The starting design is a helical minibinder of 94 residues, set against a bacterial ABC transporter substrate-binding protein.

Target sequence: MNSRLLTILRPLAGRTVYVFHPAYGYFCRAYNLVQKAVIEHGKRPGGKRLARLIEQARRDRVKVIFVQPQFSAKAARTIAKAIGGTVVALDPLARDYIANMKTMAGKLARDLHATAH

Starting design: SREFDEIMRLLREAARAALREGRQPPAVRDLPRRVLRLIRAIPNPARRRAARREVRRFERRVRRAGDDVEGIMEALWLLADDLASIFMEPSRNQ

The binder presents its first and fourth helices to the target. From the first, Phe4 meets the target's Tyr97, while Met8, Leu11 and Arg12 gather around its Leu93. The fourth runs from Glu70, beside the target's His21 and Arg44, through Trp77 and Asp81 to Met88, which lies against the target's Tyr26 and Tyr97.

All structures and changes in binding described here come from computation, not experiment. Each round compares a variant with the reference, the best design up to that point.

## Round 1: Glu70

Replacing glutamate 70 with phenylalanine appears detrimental to predicted binding. Glu70, on the fourth helix, makes a hydrogen bond to the target's His21 and a salt bridge to its Arg44. The phenyl ring touches Arg44 and keeps the contact with the target's Phe71, but it can make neither polar interaction, which probably accounts for the loss. The starting design remains the reference.

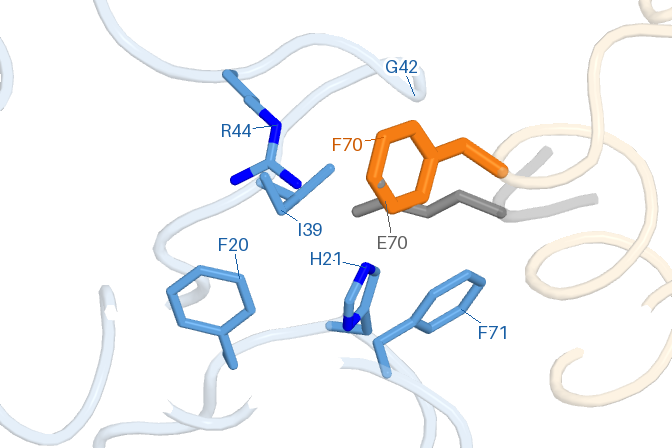
Glutamate 70 (gray) to phenylalanine (orange), with target residues in blue, including His21, Arg44 and Phe71. These views use one predicted model apiece and draw its polar contacts as dashes; the text follows the consensus of the predictions, so the two can differ.

## Round 2: Glu3

For glutamate 3 to leucine, the prediction is that binding improves. Neither side chain, near the beginning of the first helix, makes a lasting contact with the target, so the contacts do not explain the gain. Leucine favors helices and removes a negative charge, and the effect may be indirect. Leu3 is carried forward in the new reference.

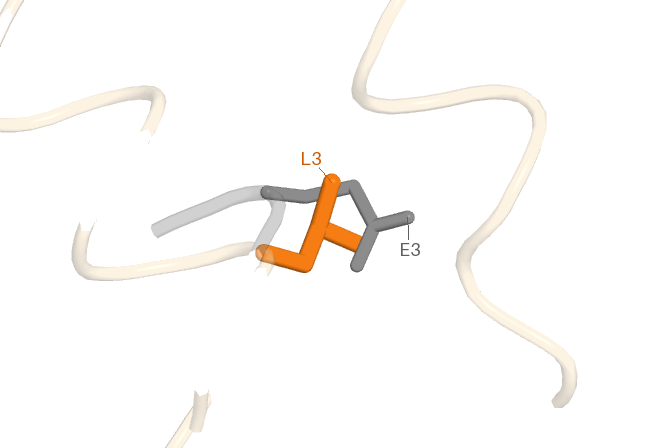
Glutamate 3 to leucine, with no target residue near enough to draw.

## Round 3: Arg12

Arginine 12 to leucine likely gives a far poorer binder than the reference. Arg12 reaches from the first helix to lie along the target's Leu93 and Arg95, and donates a hydrogen bond to the Leu93 backbone. Leucine retains only the nonpolar contact with Leu93, and the binder's Met8 and Leu11 lose touch with that residue. Arginine's reach and polar tip seem to help seat this helix, despite the like charge on Arg95. Arg12 stays.

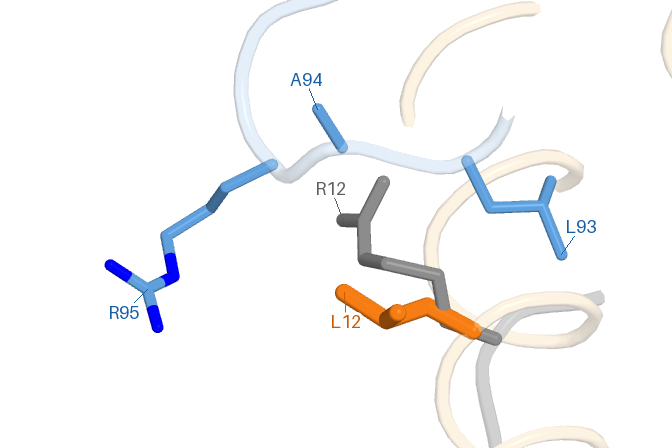
Arginine 12 to leucine, beside the target's Leu93, Ala94 and Arg95.

## Round 4: Glu70

The binder bearing glutamate 70 to phenylalanine, now combined with Leu3, underperforms the reference in the predictions. The bonds to the target's His21 and Arg44 disappear again, and the ring touches only its Phe71, from which the binder's Val69 withdraws. Agreement between the two backgrounds strengthens the inference that an aromatic contact cannot stand in for the carboxylate. Glu70 is retained.

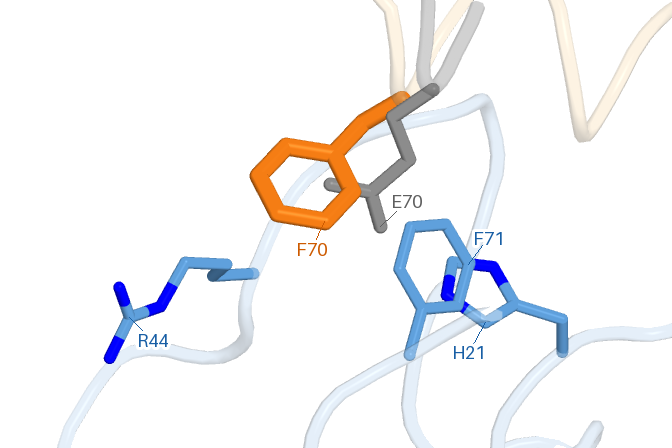
Glutamate 70 to phenylalanine, near the target's His21, Arg44 and Phe71.

## Round 5: Asp81

Aspartate 81 to tyrosine counts as a large loss for predicted binding. Asp81 fits against the target's Ala23, Tyr24 and Gly25, and forms hydrogen bonds to the backbone of Gly25 and Tyr26. Here a target loop turns into a helix, an arrangement that typically leaves amide groups free for a small acceptor. Tyrosine is probably too bulky, although the variant yields no reliable bound structure to inspect. The reference is unchanged.

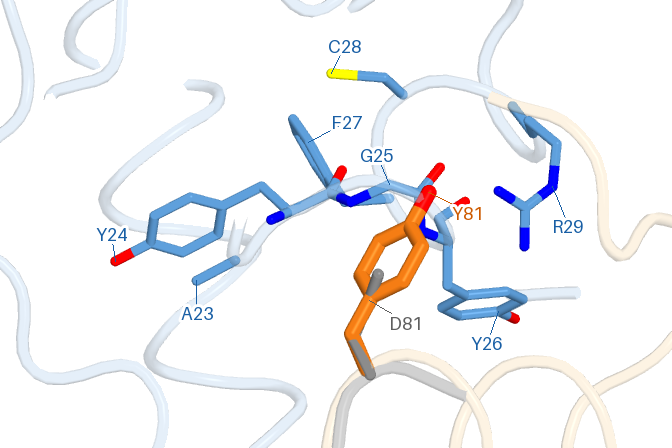
Aspartate 81 to tyrosine, overlaid on the earlier design's pose, beside target residues Ala23 to Arg29.

## Round 6: Asp81

Aspartate 81 to serine appears harmful to modelled binding, though less so than tyrosine. Serine preserves the hydrogen bonds to the target's Gly25 and Tyr26, but gives up the close fit against Ala23, Tyr24 and Gly25. The binder's Leu11 and Arg12 also lose interactions with the target's Leu93. Hydrogen bonding alone seems insufficient: aspartate fills the site better, and its charge suits the positive end of a helix dipole. Asp81 stays.

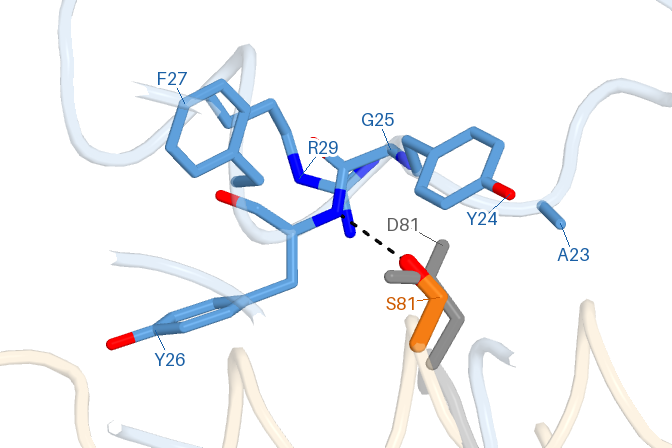
Aspartate 81 to serine, near the target's Ala23, Tyr24, Gly25 and Tyr26.

## Round 7: Ala15

With alanine 15 to glutamine, predicted binding holds steady. Ala15, on the first helix, only grazes the target's Leu93. Glutamine rests against that leucine and adds a hydrogen bond to the target's Asp91. Meanwhile the binder's Arg12 loses its backbone hydrogen bond, and its Val69 and Met73 lose contacts with the target's Phe71 and Gln70, respectively. Gains and losses plausibly cancel, and the replacement is not adopted.

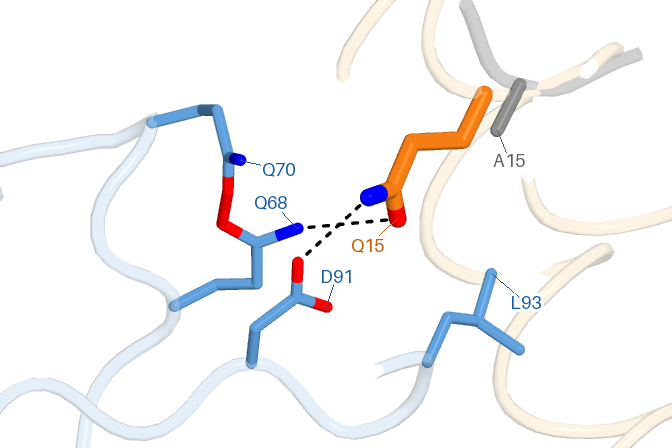
Alanine 15 to glutamine, among the target's Gln68, Gln70, Asp91 and Leu93.

## Round 8: Ser85

Serine 85 to isoleucine is expected to make a poorer binder than the reference. Ser85, late in the fourth helix, touches the target's Tyr26 and forms a hydrogen bond with its Arg29. Isoleucine keeps the tyrosine contact but has no hydroxyl to offer the arginine. The binder's Val69, Glu74 and Leu78 also shed contacts, so the added bulk may disturb how the helix lies. The reference stands.

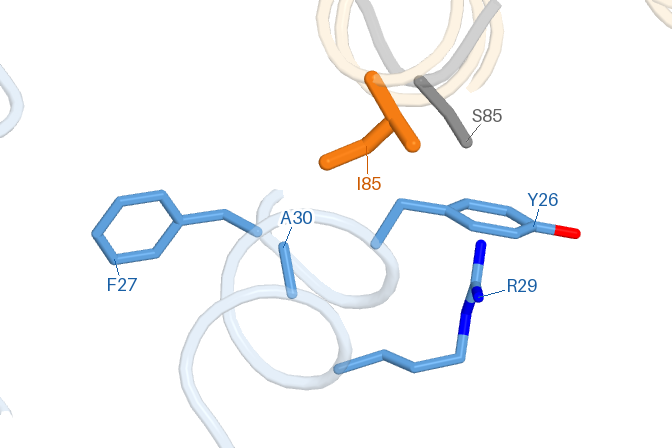
Serine 85 to isoleucine, facing the target's Tyr26 and Arg29.

## Round 9: Trp77

The binder bearing tryptophan 77 to lysine falls far below the reference in predicted binding. Trp77 occupies the middle of the interface, where the target's His21, Ala23, Gln68, Phe71, Pro92 and Leu93 surround its indole ring. No dependable complex emerges for the variant. A thin, flexible lysine presumably leaves this largely nonpolar hollow unfilled and brings a charge that is costly to bury. Trp77 is kept.

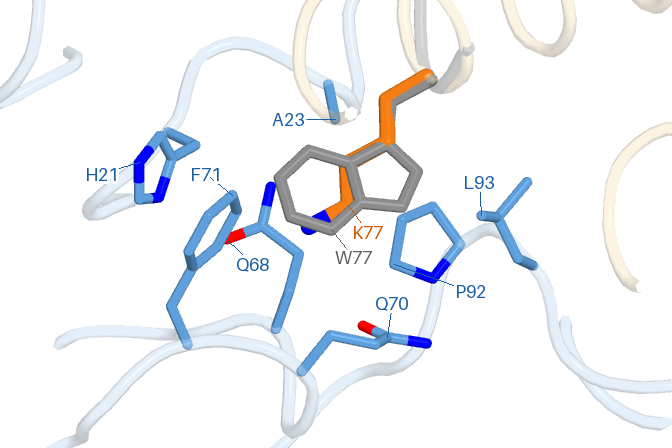
Tryptophan 77 to lysine, amid the target's His21, Ala23, Gln68, Phe71, Pro92 and Leu93.

## Round 10: Pro25 and Ser85

Proline 25 to alanine and serine 85 to threonine together count as a gain for predicted binding. Binder position 25 lies in a loop and has no persistent target contact with either residue. Thr85 keeps the hydrogen bond to the target's Arg29, which isoleucine could not, but drops the contact with Tyr26. The binder's Glu74 gains a hydrogen bond to the target's His21, while its Glu89 loses a salt bridge to Arg29. Neither replacement is tested alone, so neither can take the credit. Both enter the new reference.

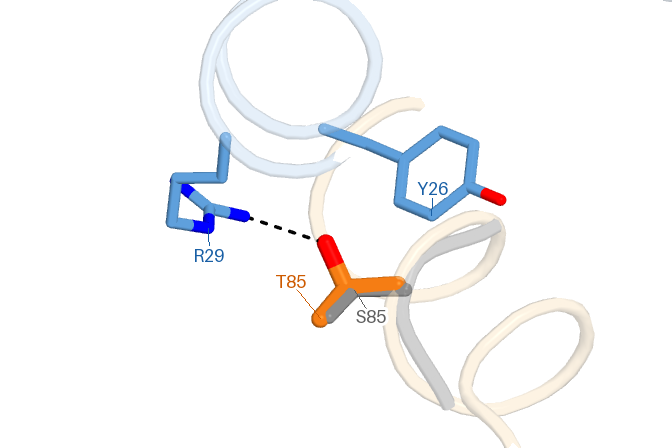
Serine 85 to threonine, beside the target's Tyr26 and Arg29.

## Round 11: Ser1

Serine 1 to proline appears inconsequential for predicted binding. Neither residue engages the target from the binder's amino terminus. The binder's Arg12 comes close to the like charge of the target's Arg95, without evident cost. Such tolerance is reasonable at a free chain end, and the reference keeps Ser1.

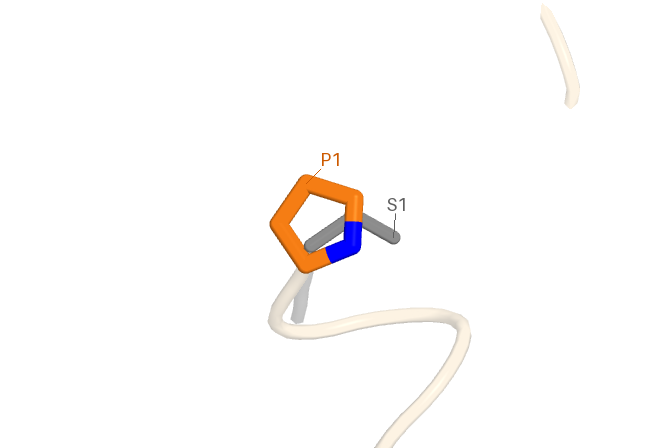
Serine 1 to proline, with no target residue close enough to show.

## Round 12: Glu74

The computed result of glutamate 74 to arginine is that binding deteriorates. Glu74, one helical turn from Glu70, lies against the target's His21 and forms a hydrogen bond with it. Arginine abandons the histidine and touches the target's Gly42 instead. The lost bond is a likely cause, and a positive charge may also be unwelcome in the region of the target's Arg44. Glu74 stays.

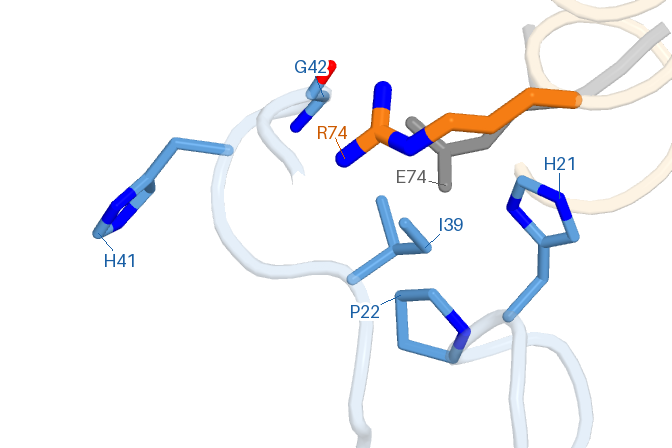
Glutamate 74 to arginine, near the target's His21, Pro22, His41 and Gly42.

## Round 13: Ala15

Alanine 15 to phenylalanine likely yields a weaker binder than the reference. The ring reaches the target's Gln70 and Leu93, well beyond alanine's glancing contact. However, the binder's Leu19 parts from the target's Phe71, and Asp81 from its Tyr24. Since flexible glutamine is tolerated here, the rigid ring may be nudging its surroundings out of place. Ala15 remains.

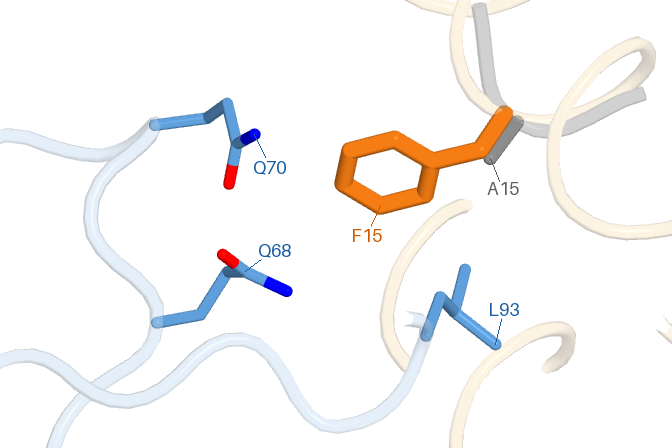
Alanine 15 to phenylalanine, next to the target's Gln68, Gln70 and Leu93.

## Round 14: Leu11 and Trp77

The binder bearing leucine 11 to isoleucine and tryptophan 77 to asparagine is predicted to underperform the reference. Ile11 only brushes the target's Leu93, against which leucine rests. Asn77 touches the target's Ala23 and forms a hydrogen bond to Gln68, but leaves the rest of the tryptophan site vacant. The binder's Glu74 also moves from the target's His21 to His41 and Gly42. Losing the indole is a plausible cause, given round 9, but the two effects cannot be separated. Neither replacement is kept.

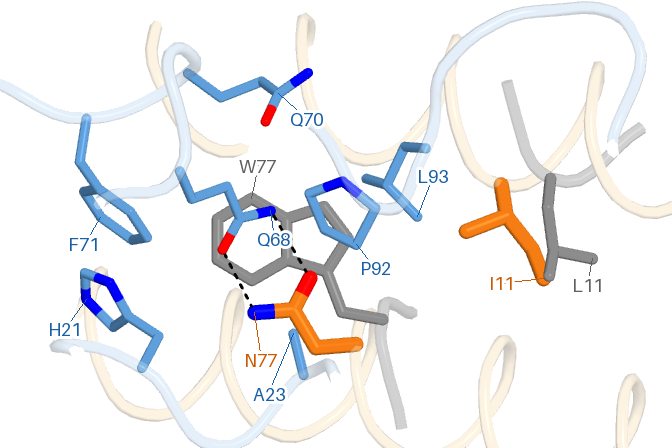
Tryptophan 77 to asparagine and leucine 11 to isoleucine, with the target's His21, Ala23, Gln68, Phe71 and Leu93.

## Round 15: Met88

Methionine 88 to leucine counts as neutral for predicted binding. At the end of the fourth helix, either side chain lies against the target's Tyr26 and Tyr97. These aromatic rings seem to need a medium-sized nonpolar partner, with no particular role for sulfur. The reference retains Met88.

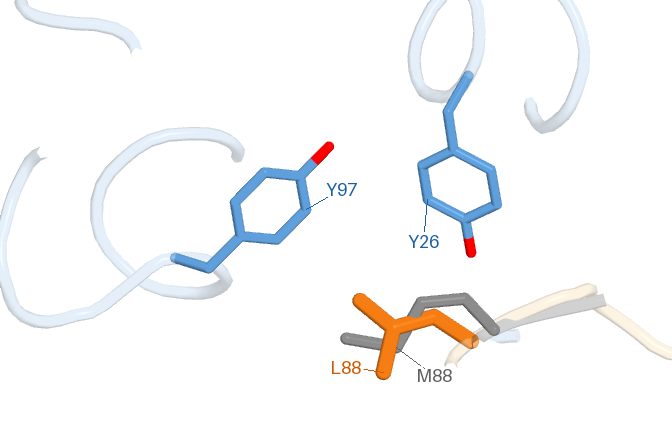
Methionine 88 to leucine, against the target's Tyr26 and Tyr97.

## Round 16: Glu70 and Asp81

Glutamate 70 to arginine together with aspartate 81 to arginine appears severely detrimental to predicted binding. The variant cannot be placed on the target with confidence. The first replacement would set a positive charge opposite the target's Arg44, the former salt-bridge partner. The second would bring a long hydrogen-bond donor to the backbone amides of the target's Gly25 and Tyr26, which call for an acceptor. Either could be damaging, and their shares are unknown. Both acidic residues stay.

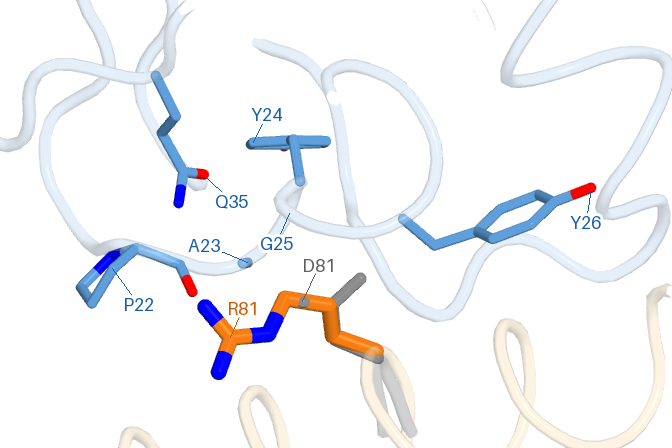
Aspartate 81 to arginine, superimposed on the earlier design's pose, near target residues Pro22 to Tyr26.

## Round 17: Phe4

With phenylalanine 4 to leucine, modelled binding declines. Phe4, early in the first helix, meets the ring of the target's Tyr97. The smaller leucine makes no lasting target contact, and the binder's Asp81 also loses touch with the target's Tyr24. Nonpolar character alone seems inadequate without the reach of the phenyl ring. Phe4 is retained.

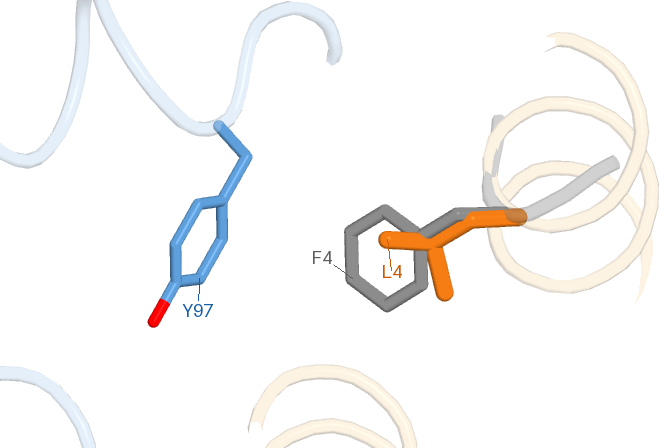
Phenylalanine 4 to leucine, opposite the target's Tyr97.

## Round 18: Leu83

Leucine 83 to methionine likely makes a better binder than the reference. Although position 83 belongs to the fourth helix, neither residue holds a contact with the target. The visible change is that the binder's Glu89 regains its salt bridge with the target's Arg29. Methionine may adjust packing within the binder in a way that permits this, but the link is uncertain. Met83 is carried forward.

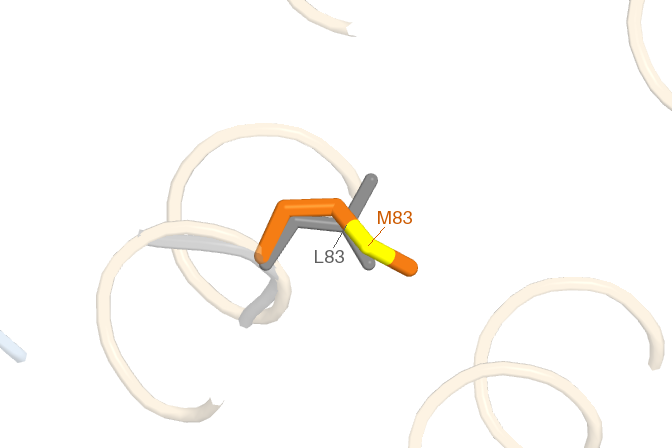
Leucine 83 to methionine, with no target residue within drawing distance.

## The resulting design

The best design overall carries glutamate 3 to leucine, proline 25 to alanine, leucine 83 to methionine and serine 85 to threonine. It is predicted to bind far better than the starting design, with a confidently modelled interface.

Final design: SRLFDEIMRLLREAARAALREGRQAPAVRDLPRRVLRLIRAIPNPARRRAARREVRRFERRVRRAGDDVEGIMEALWLLADDMATIFMEPSRNQ

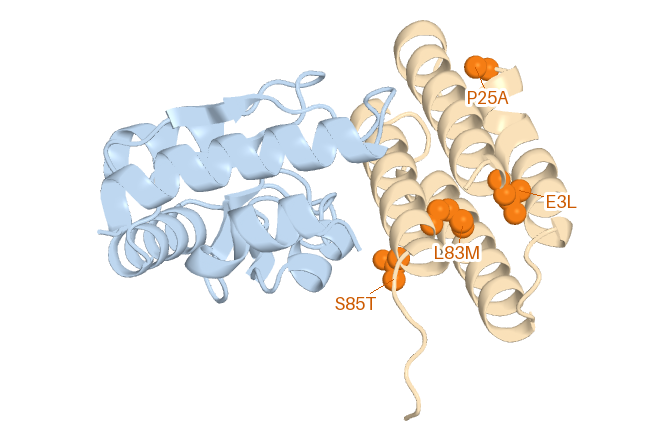
The whole final complex, with the target in pale blue, the binder in pale orange and side chains that differ from the start as orange spheres.

## What the target asks of a binder

The predictions favor an interface built around Trp77 and Asp81 of the binder: a broad aromatic ring in the hollow lined by the target's His21, Phe71, Pro92 and Leu93, and a compact carboxylate against the backbone of its Gly25 and Tyr26. On one side, they favor glutamates at binder positions 70 and 74, facing the target's Arg44 and His21. On the other, they favor a small hydroxyl-bearing residue at 85 for the target's Arg29, and methionine or leucine at 88 for its Tyr26 and Tyr97. The first helix does best with the long, polar-tipped Arg12 along the target's Leu93 and Arg95, and with Phe4 reaching its Tyr97.

The changes to avoid, by the same predictions, are positive charge at binder positions 74 and 77 or at 70 and 81 together, bulky rings at 15, 70 and 81, isoleucine at 85, and shorter side chains at 4, 12 and 81. More contact at one position need not help if neighboring contacts are lost. Three of the four retained replacements make no steady contact with the target, so the computed gains favor preserving the central interactions while exploring the residues around them.